Biochemist: The starting design is a 71-residue minibinder against a putative bacterial AraC family transcriptional regulator.

The target: MRDEKRLALLMGLLKDETQAQRAGKAFMLARVTELLFIEAIRSGNALITPGLVRGLEDPRIAQALRLIHQDPARRWTVKSLANGCALSRSTLFERFTEMIGITPMAYLLAWRMALAKQMLCHTGITIAAVAERIGYGSASAFSVAFTRYVGTSPGKYAQQCAGVNNGGGALSTAY

The starting binder: SSKEVYDIIGNALFMFPAKLFPQNYSKEQLKQVDKAYKKIENIIKNSKDDSIKLLAKIALETYERFVKIFQ

Backbone model:
Amino acid sequence: MRDEKRLALLMGLLKDETQAQRAGKAFMLARVTELLFIEAIRSGNALITPGLVRGLEDPRIAQALRLIHQDPARRWTVKSLANGCALSRSTLFERFTEMIGITPMAYLLAWRMALAKQMLCHTGITIAAVAERIGYGSASAFSVAFTRYVGTSPGKYAQQCAGVNNGGGALSTAY
Amino acid sequence: SSKEVYDIIGNALFMFPAKLFPQNYSKEQLKQVDKAYKKIENIIKNSKDDSIKLLAKIALETYERFVKIFQ
């Protein structure tokens, strides 16, 4: 089970509680919004799409998101994603872009880069290991793509993540 | 509609954490977060549904609390 299903369940609970008149409503809404906030922190860069919640409520688009999230390393194409959703290539492309606000392949790239950023902040992981985990054929190919997308090399990003984390309690340098 | 309002609030809750880690996002991405914030403020100001206003207020309060925790 993936983050998108958890987010959809939490949104459903939020909606149900907002519409209900039950004891502890404000307290419950506060707890559910806190859980959503934490899940959003854990999800990384994919959260900066204007239609993500709308897309999760469409069963075919939610399936496309689930496929990407469950296996980001797979050599996805618009065609293979469309097959997984029982859609044509053009219908998936158009529907996904309309609902999510970016193309399916742009979303995959954003998701891969969000995962890469998280992995690079862990001690002991190599650039080659990150590349493999997110579906790049080599450390070199990953490094080019990461630098183009993020604006700094993976090595420099990992170093900066270590520097930023010294005061924040992340586990990159203080040990 | 009420569905549209829940979409606005949900998208805002997904976007708000980006402000805790602004170094991880482009200026364009952070502008989308600002737009989402303004939409929540508009809901608080203009909604006739007290339950929706409560949810919108809690969303902003949750954001502010997390900013404090992560600073």

How does it sit?

Structural biologist: Mainly through its first and third helices. On helix 1, binder L13, F14, F16 and P17 meet a largely hydrophobic target surface that includes T33, F37, A40 and L47. Helix 3 runs from target T18 and K25 past L29 to F37 and I41. Every structure and binding effect here comes from computation, with nothing measured.

Biochemist: What does D7->S do in helix 1?

Structural biologist: Predicted affinity is essentially unchanged. Binder D7 sits near the similarly charged target E57, while serine has no lasting contact. Removing that possible repulsion brings no evident gain, so the starting design remains the baseline.

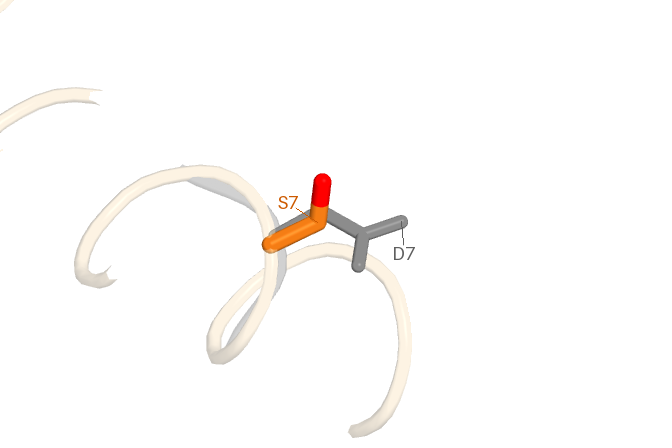
D7->S, with the old side chain gray and the new one orange; target residues, blue in close-ups, are too distant to appear. The close-ups each come from a single predicted structure, whose polar contacts are dashed; the text counts only contacts that most of the models share.

Biochemist: And Y25->P in a loop, with L54->I in helix 3?

Structural biologist: Computed binding goes down sharply. Binder Y25 rests against target N45 and I48, and binder L54 against target A26 and L29, but the variant cannot be placed reliably. Proline restricts the backbone and isoleucine branches close to it, so either could disturb the fit.

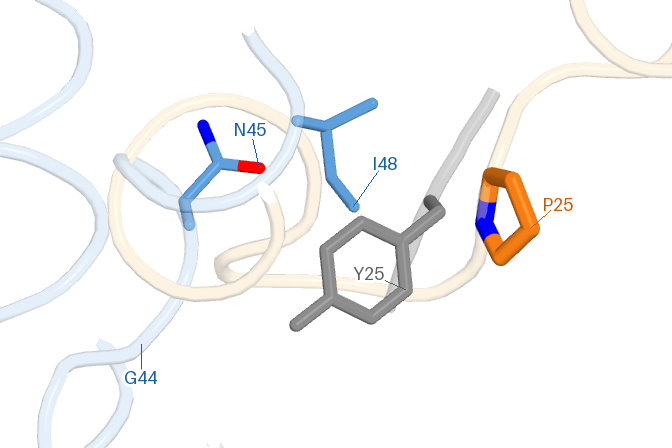
Y25->P laid onto the earlier pose, beside target G44, N45 and I48.

Biochemist: How about S51->Q and R65->M, both in helix 3?

Structural biologist: This is expected to be a stronger binder, and it becomes the baseline. Glutamine gives up serine's contacts with target T18, but keeps the hydrogen bond to target K25 and also lies against that lysine. Methionine sheds both a salt bridge to target E34 and a like-charge encounter with target R31. The pose shifts too, with binder Y6 now reaching target M11, so neither edit can take the credit alone.

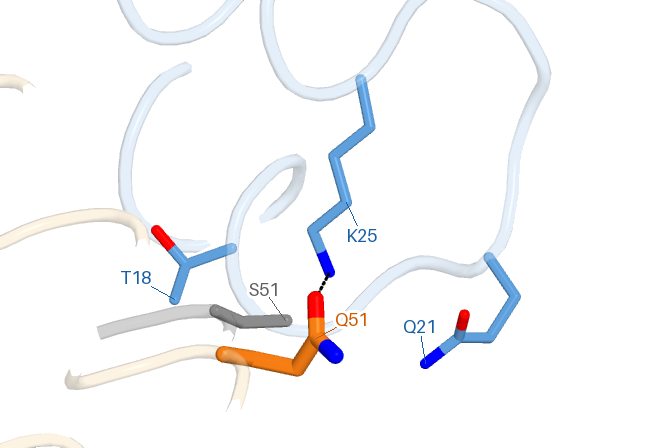
S51->Q with target T18, Q21 and K25.

Biochemist: What follows from Y6->F, I58->A and A59->I?

Structural biologist: Predicted affinity is lower, so the baseline stays. Without its hydroxyl, the binder's ring at 6 loses hydrogen bonds to target K15 and E57. Alanine at 58 still touches target L29 but no longer A26 or A30, and isoleucine at 59 only grazes the target, as alanine does. The lost packing is a plausible cost, though the edits are not separated.

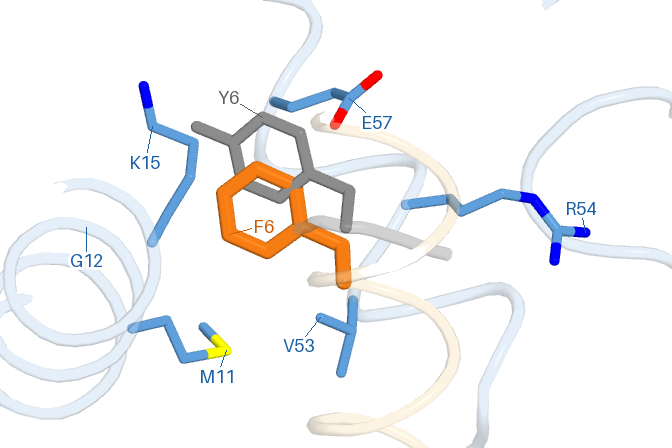
Y6->F among target M11, K15, V53, R54 and E57.

Biochemist: Suppose we take N11->T, F16->L and Y63->R.

Structural biologist: Computed binding holds about level, and none is kept. Binder position 11 stays peripheral, leucine at 16 still covers target F37 and I41, and arginine at 63 leans on target F37, presumably through its hydrocarbon stem. Neither position seems to require a ring.

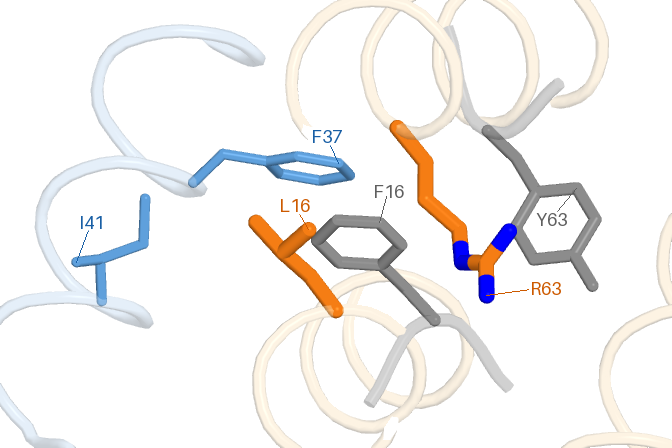
F16->L and Y63->R beside target F37 and I41.

Biochemist: What about L55->G with A59->Q, in helix 3?

Structural biologist: That is expected to be a much weaker binder, and it is set aside. No dependable pose emerges. Glycine removes the side chain that meets target L14 and tends to destabilize helices, while glutamine puts a larger polar group near target T33 and F37. Either could be responsible.

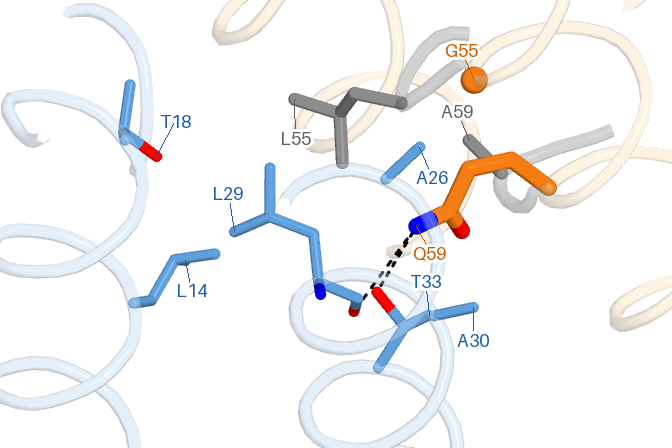
L55->G and A59->Q with target L14, T18, L29 and T33.

Biochemist: And K3->E, Y25->Q and Y63->L together?

Structural biologist: Predicted affinity is far lower, leaving the baseline in place. Binder K3 lies near target R54, so reversing its charge might look helpful; binder Y25 has no persistent contact here, and binder Y63 touches target F37. The variant's placement is too uncertain for contacts to explain the loss.

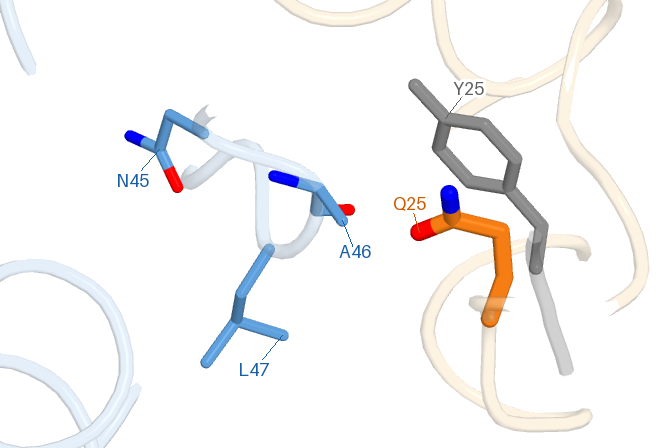
Y25->Q near target N45, A46 and L47.

Biochemist: What happens with P17->I alone, in helix 1?

Structural biologist: Computed binding goes up, making this the new baseline. Proline touches only target A40, whereas isoleucine reaches target A40, I41 and I48, and binder Y25 gains a hydrogen bond to the backbone of target I48. The larger side chain probably fills this hydrophobic patch better. It also supplies the backbone NH that proline lacks, which may steady the helix.

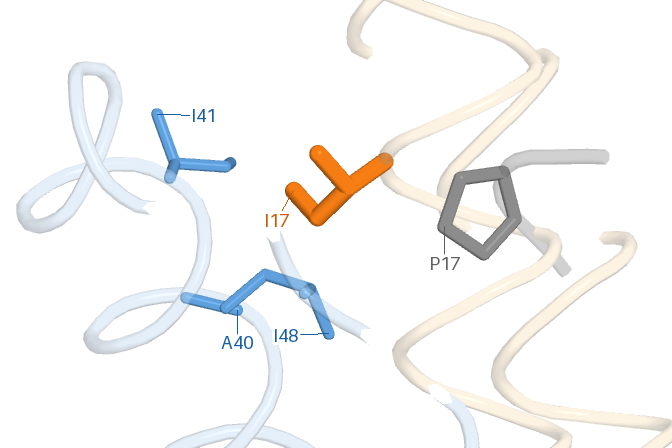
P17->I with target A40, I41 and I48.

Biochemist: How do L55->A and F66->L fare in helix 3?

Structural biologist: The variant is expected to be a weaker binder and is not kept. Alanine at binder 55 falls short of target L14, and leucine at 66 retains target F37 but loses E34 and I38. Both edits shrink nonpolar side chains, so reduced burial is a reasonable explanation.

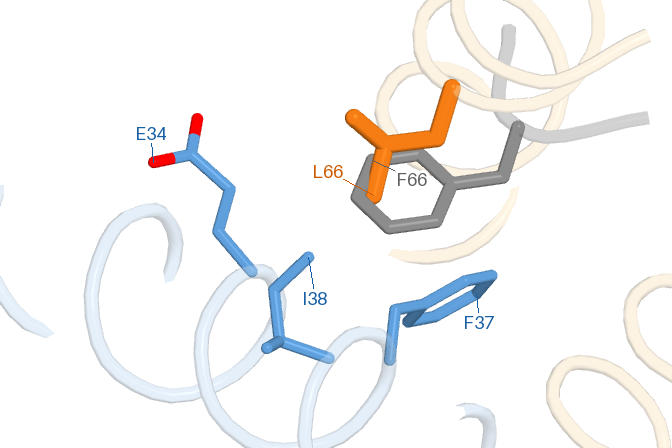
F66->L beside target E34, F37 and I38.

Biochemist: What of L20->F with A59->K?

Structural biologist: Computed binding goes down steeply, so both are dropped. Binder residue 20 moves from target I41 to L171. Lysine at 59 meets target A30 and T33 and forms a salt bridge with target E34, but the pose shifts and binder Y6 leaves target M11 and K15. The added bulk may force a poorer overall fit, whatever the salt bridge contributes.

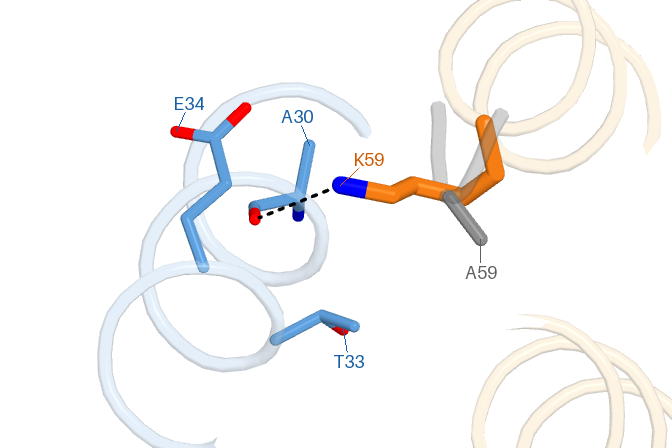
A59->K with target A30, T33 and E34.

Biochemist: Take N11->L, N24->L and F66->Y.

Structural biologist: Predicted affinity is about the same, and the baseline stands. Leucine at binder 11 settles against target P50. Leucine at 24 exchanges a hydrogen bond to the backbone of target G44 for nonpolar contact with target N45. Tyrosine at 66 keeps phenylalanine's partners, target E34, F37 and I38, suggesting room for a hydroxyl.

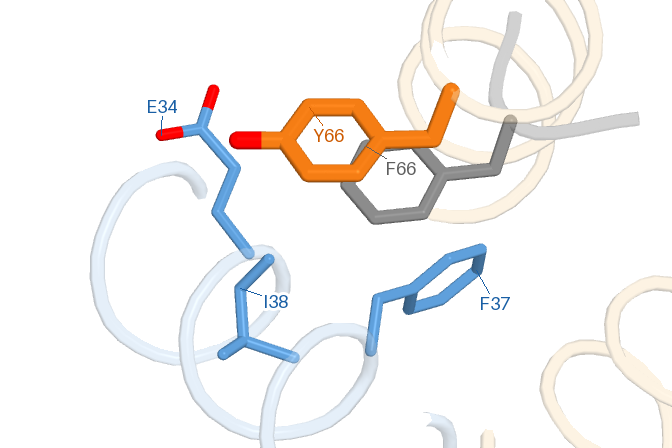
F66->Y against target E34, F37 and I38.

Biochemist: And N11->L by itself?

Structural biologist: There is no real change in computed binding, and it is not adopted. Leucine lies against target P50, which asparagine only brushes, but that extra contact appears to be worth little.

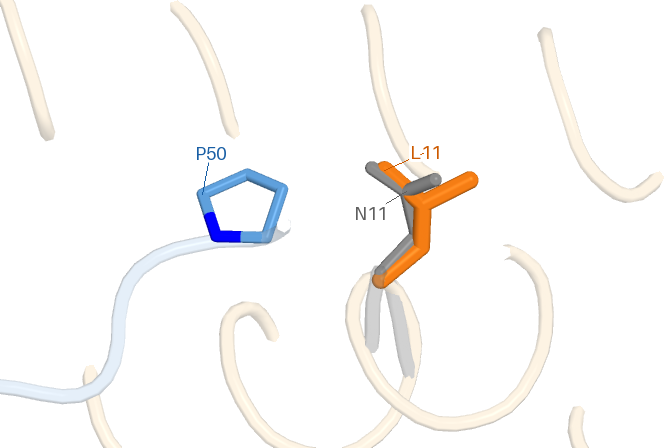
N11->L beside target P50.

Biochemist: What about K38->E in helix 2, with M65->R and V67->F in helix 3?

Structural biologist: Predicted affinity is higher, and this becomes the baseline. Arginine returns to binder 65, restoring the salt bridge to target E34 along with the like charge near target R31. Binder positions 38 and 67 have no sustained target contact before or after. Since an earlier gain accompanies removal of this same arginine, the contacts do not settle the cause; effects within the binder are possible.

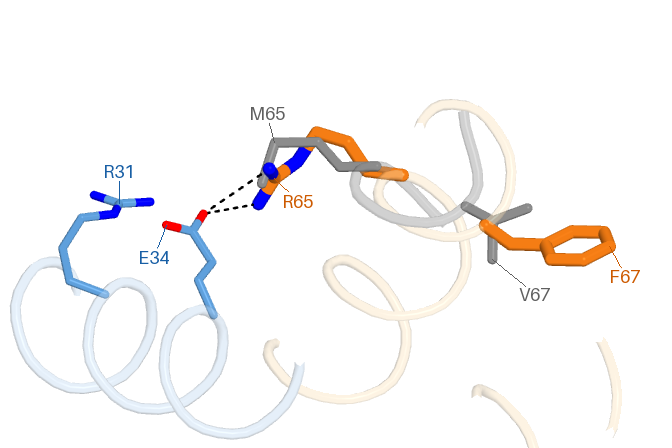
M65->R and V67->F, with target R31 and E34.

Biochemist: How do L13->D, L20->M and F70->Y compare?

Structural biologist: They give what is expected to be a far weaker binder, and are discarded. Binder L13 lies on target L36 and F37; aspartate abandons both for a salt bridge with target R2. Methionine at 20 makes no lasting contact, and tyrosine at 70 keeps target I41 but loses I38 and L171. Ion pairing probably cannot repay so much lost hydrophobic contact.

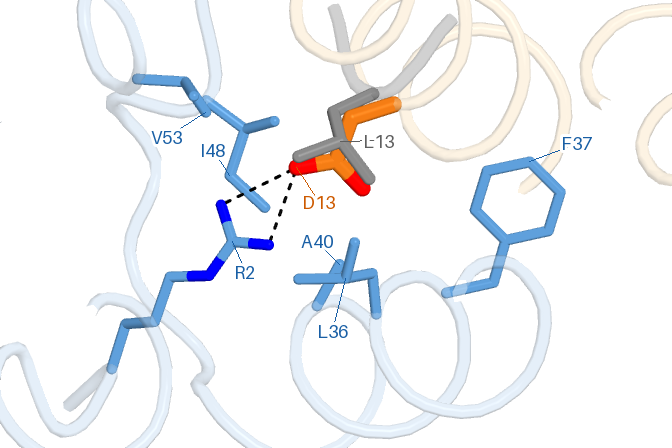
L13->D with target R2, L36, F37 and A40.

Biochemist: And L13->Y with I69->V?

Structural biologist: Computed binding goes down a long way, so the baseline is retained. Tyrosine at binder 13 reaches target L7, L36, A40, I48 and V53 but leaves F37. Valine at 69 loses only a glancing contact with target A170. The tyrosine may be too bulky or polar for this site, though it is not tested alone.

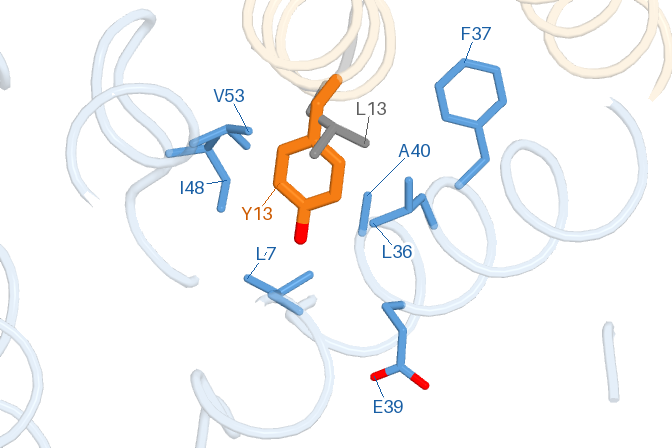
L13->Y among target L7, L36, F37, A40, I48 and V53.

Biochemist: What is the effect of I17->L and L55->Y?

Structural biologist: Predicted affinity is much lower, and neither is carried forward. Leucine at binder 17 keeps isoleucine's partners. Tyrosine at 55 still meets target L14, adds target L29 and hydrogen-bonds to target T33, while binder L54 loses target L29. Crowding by the ring is one interpretation, but the changed shape at 17 could also matter.

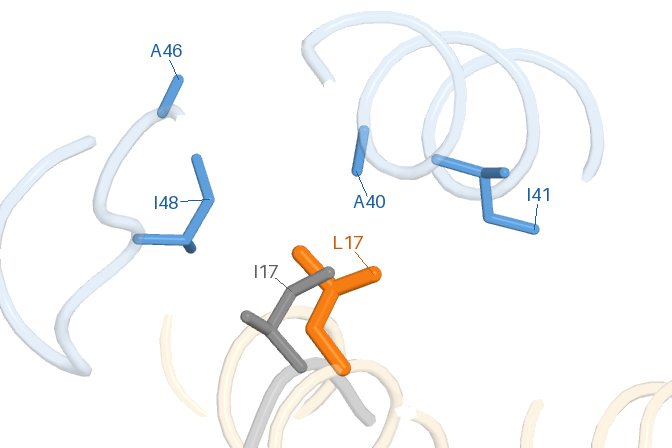
I17->L with target A40, I41, A46 and I48.

Biochemist: How about the helix 1 neighbors, L13->M and F14->Y?

Structural biologist: Computed binding goes down, and the baseline holds. Methionine at binder 13 keeps target F37 but trades L36 for I48 and V53. Tyrosine at 14 adds target I48 to T49 and P50. Leucine's compact shape may fit better, or the new hydroxyl may be poorly accommodated.

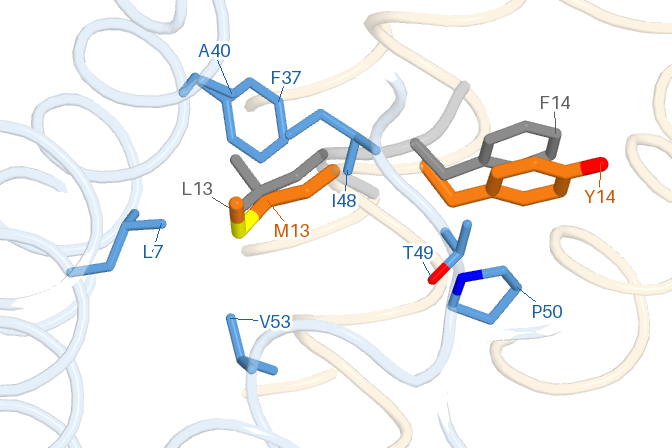
L13->M and F14->Y near target F37, I48, T49, P50 and V53.

Biochemist: And Y6->T, Y63->H and F66->N?

Structural biologist: Predicted affinity hardly moves, so the baseline is unchanged. Threonine at binder 6 preserves the hydrogen bonds to target K15 and E57, and histidine at 63 stays on target F37. Asparagine at 66 loses target I38 but hydrogen-bonds to target E34, which may compensate.

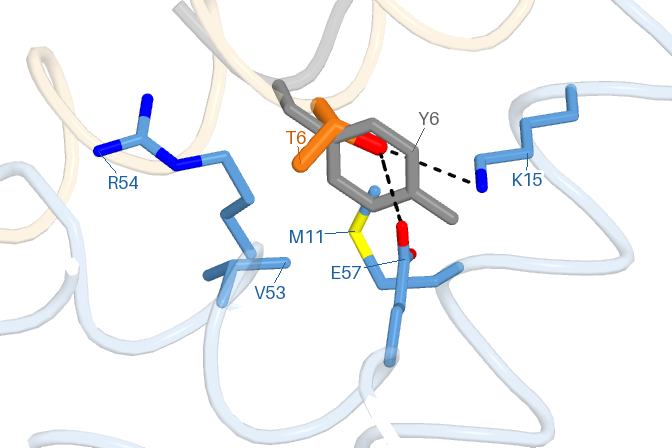
Y6->T with target M11, K15, V53, R54 and E57.

Biochemist: Which design comes out best overall?

Structural biologist: The one carrying P17->I, K38->E, S51->Q and V67->F, with binder 65 back at arginine. Its predicted affinity is far higher than the starting design's, and its interface is modelled with confidence.

Its sequence: SSKEVYDIIGNALFMFIAKLFPQNYSKEQLKQVDKAYEKIENIIKNSKDDQIKLLAKIALETYERFFKIFQ

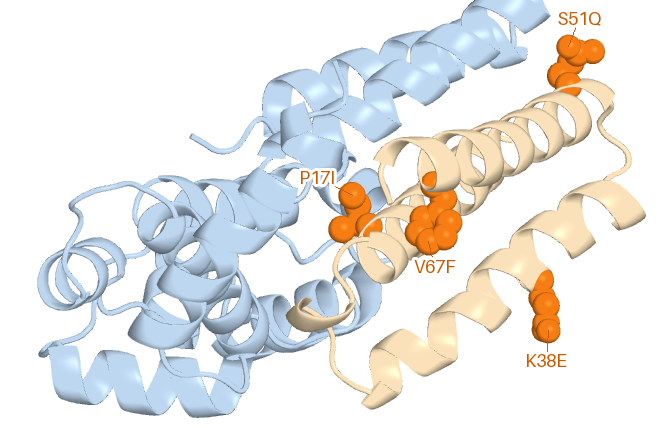
The final complex, target pale blue and binder pale orange, with side chains that differ from the start as orange spheres.

Biochemist: So what does this target want from a binder?

Structural biologist: The predictions favor well-fitted hydrophobic side chains around target L36, F37, A40, I41 and I48. Isoleucine at binder 17 has the clearest support, from an isolated edit. Evidence from combined edits favors leucine at binder 13, leucine at 55 against target L14, isoleucine at 58 against target L29 and A30, and a small alanine at 59. Binder F14 and F70 extend that nonpolar surface.

Polar partners lie around it: binder Q51 at target K25, and tyrosine or threonine at binder 6 near target K15 and E57, although those bonds from 6 can disappear without a net predicted loss. Binder 11 and 16 tolerate the substitutions tried, 63 accepts arginine or histidine, and 66 accepts tyrosine or asparagine.

The predictions argue against charge or extra bulk at binder 13, shrinking or enlarging 55, and enlarging 59, and they suggest caution in replacing binder Y25. A new salt bridge or a wider spread of contacts is not favored when it displaces packing that already fits.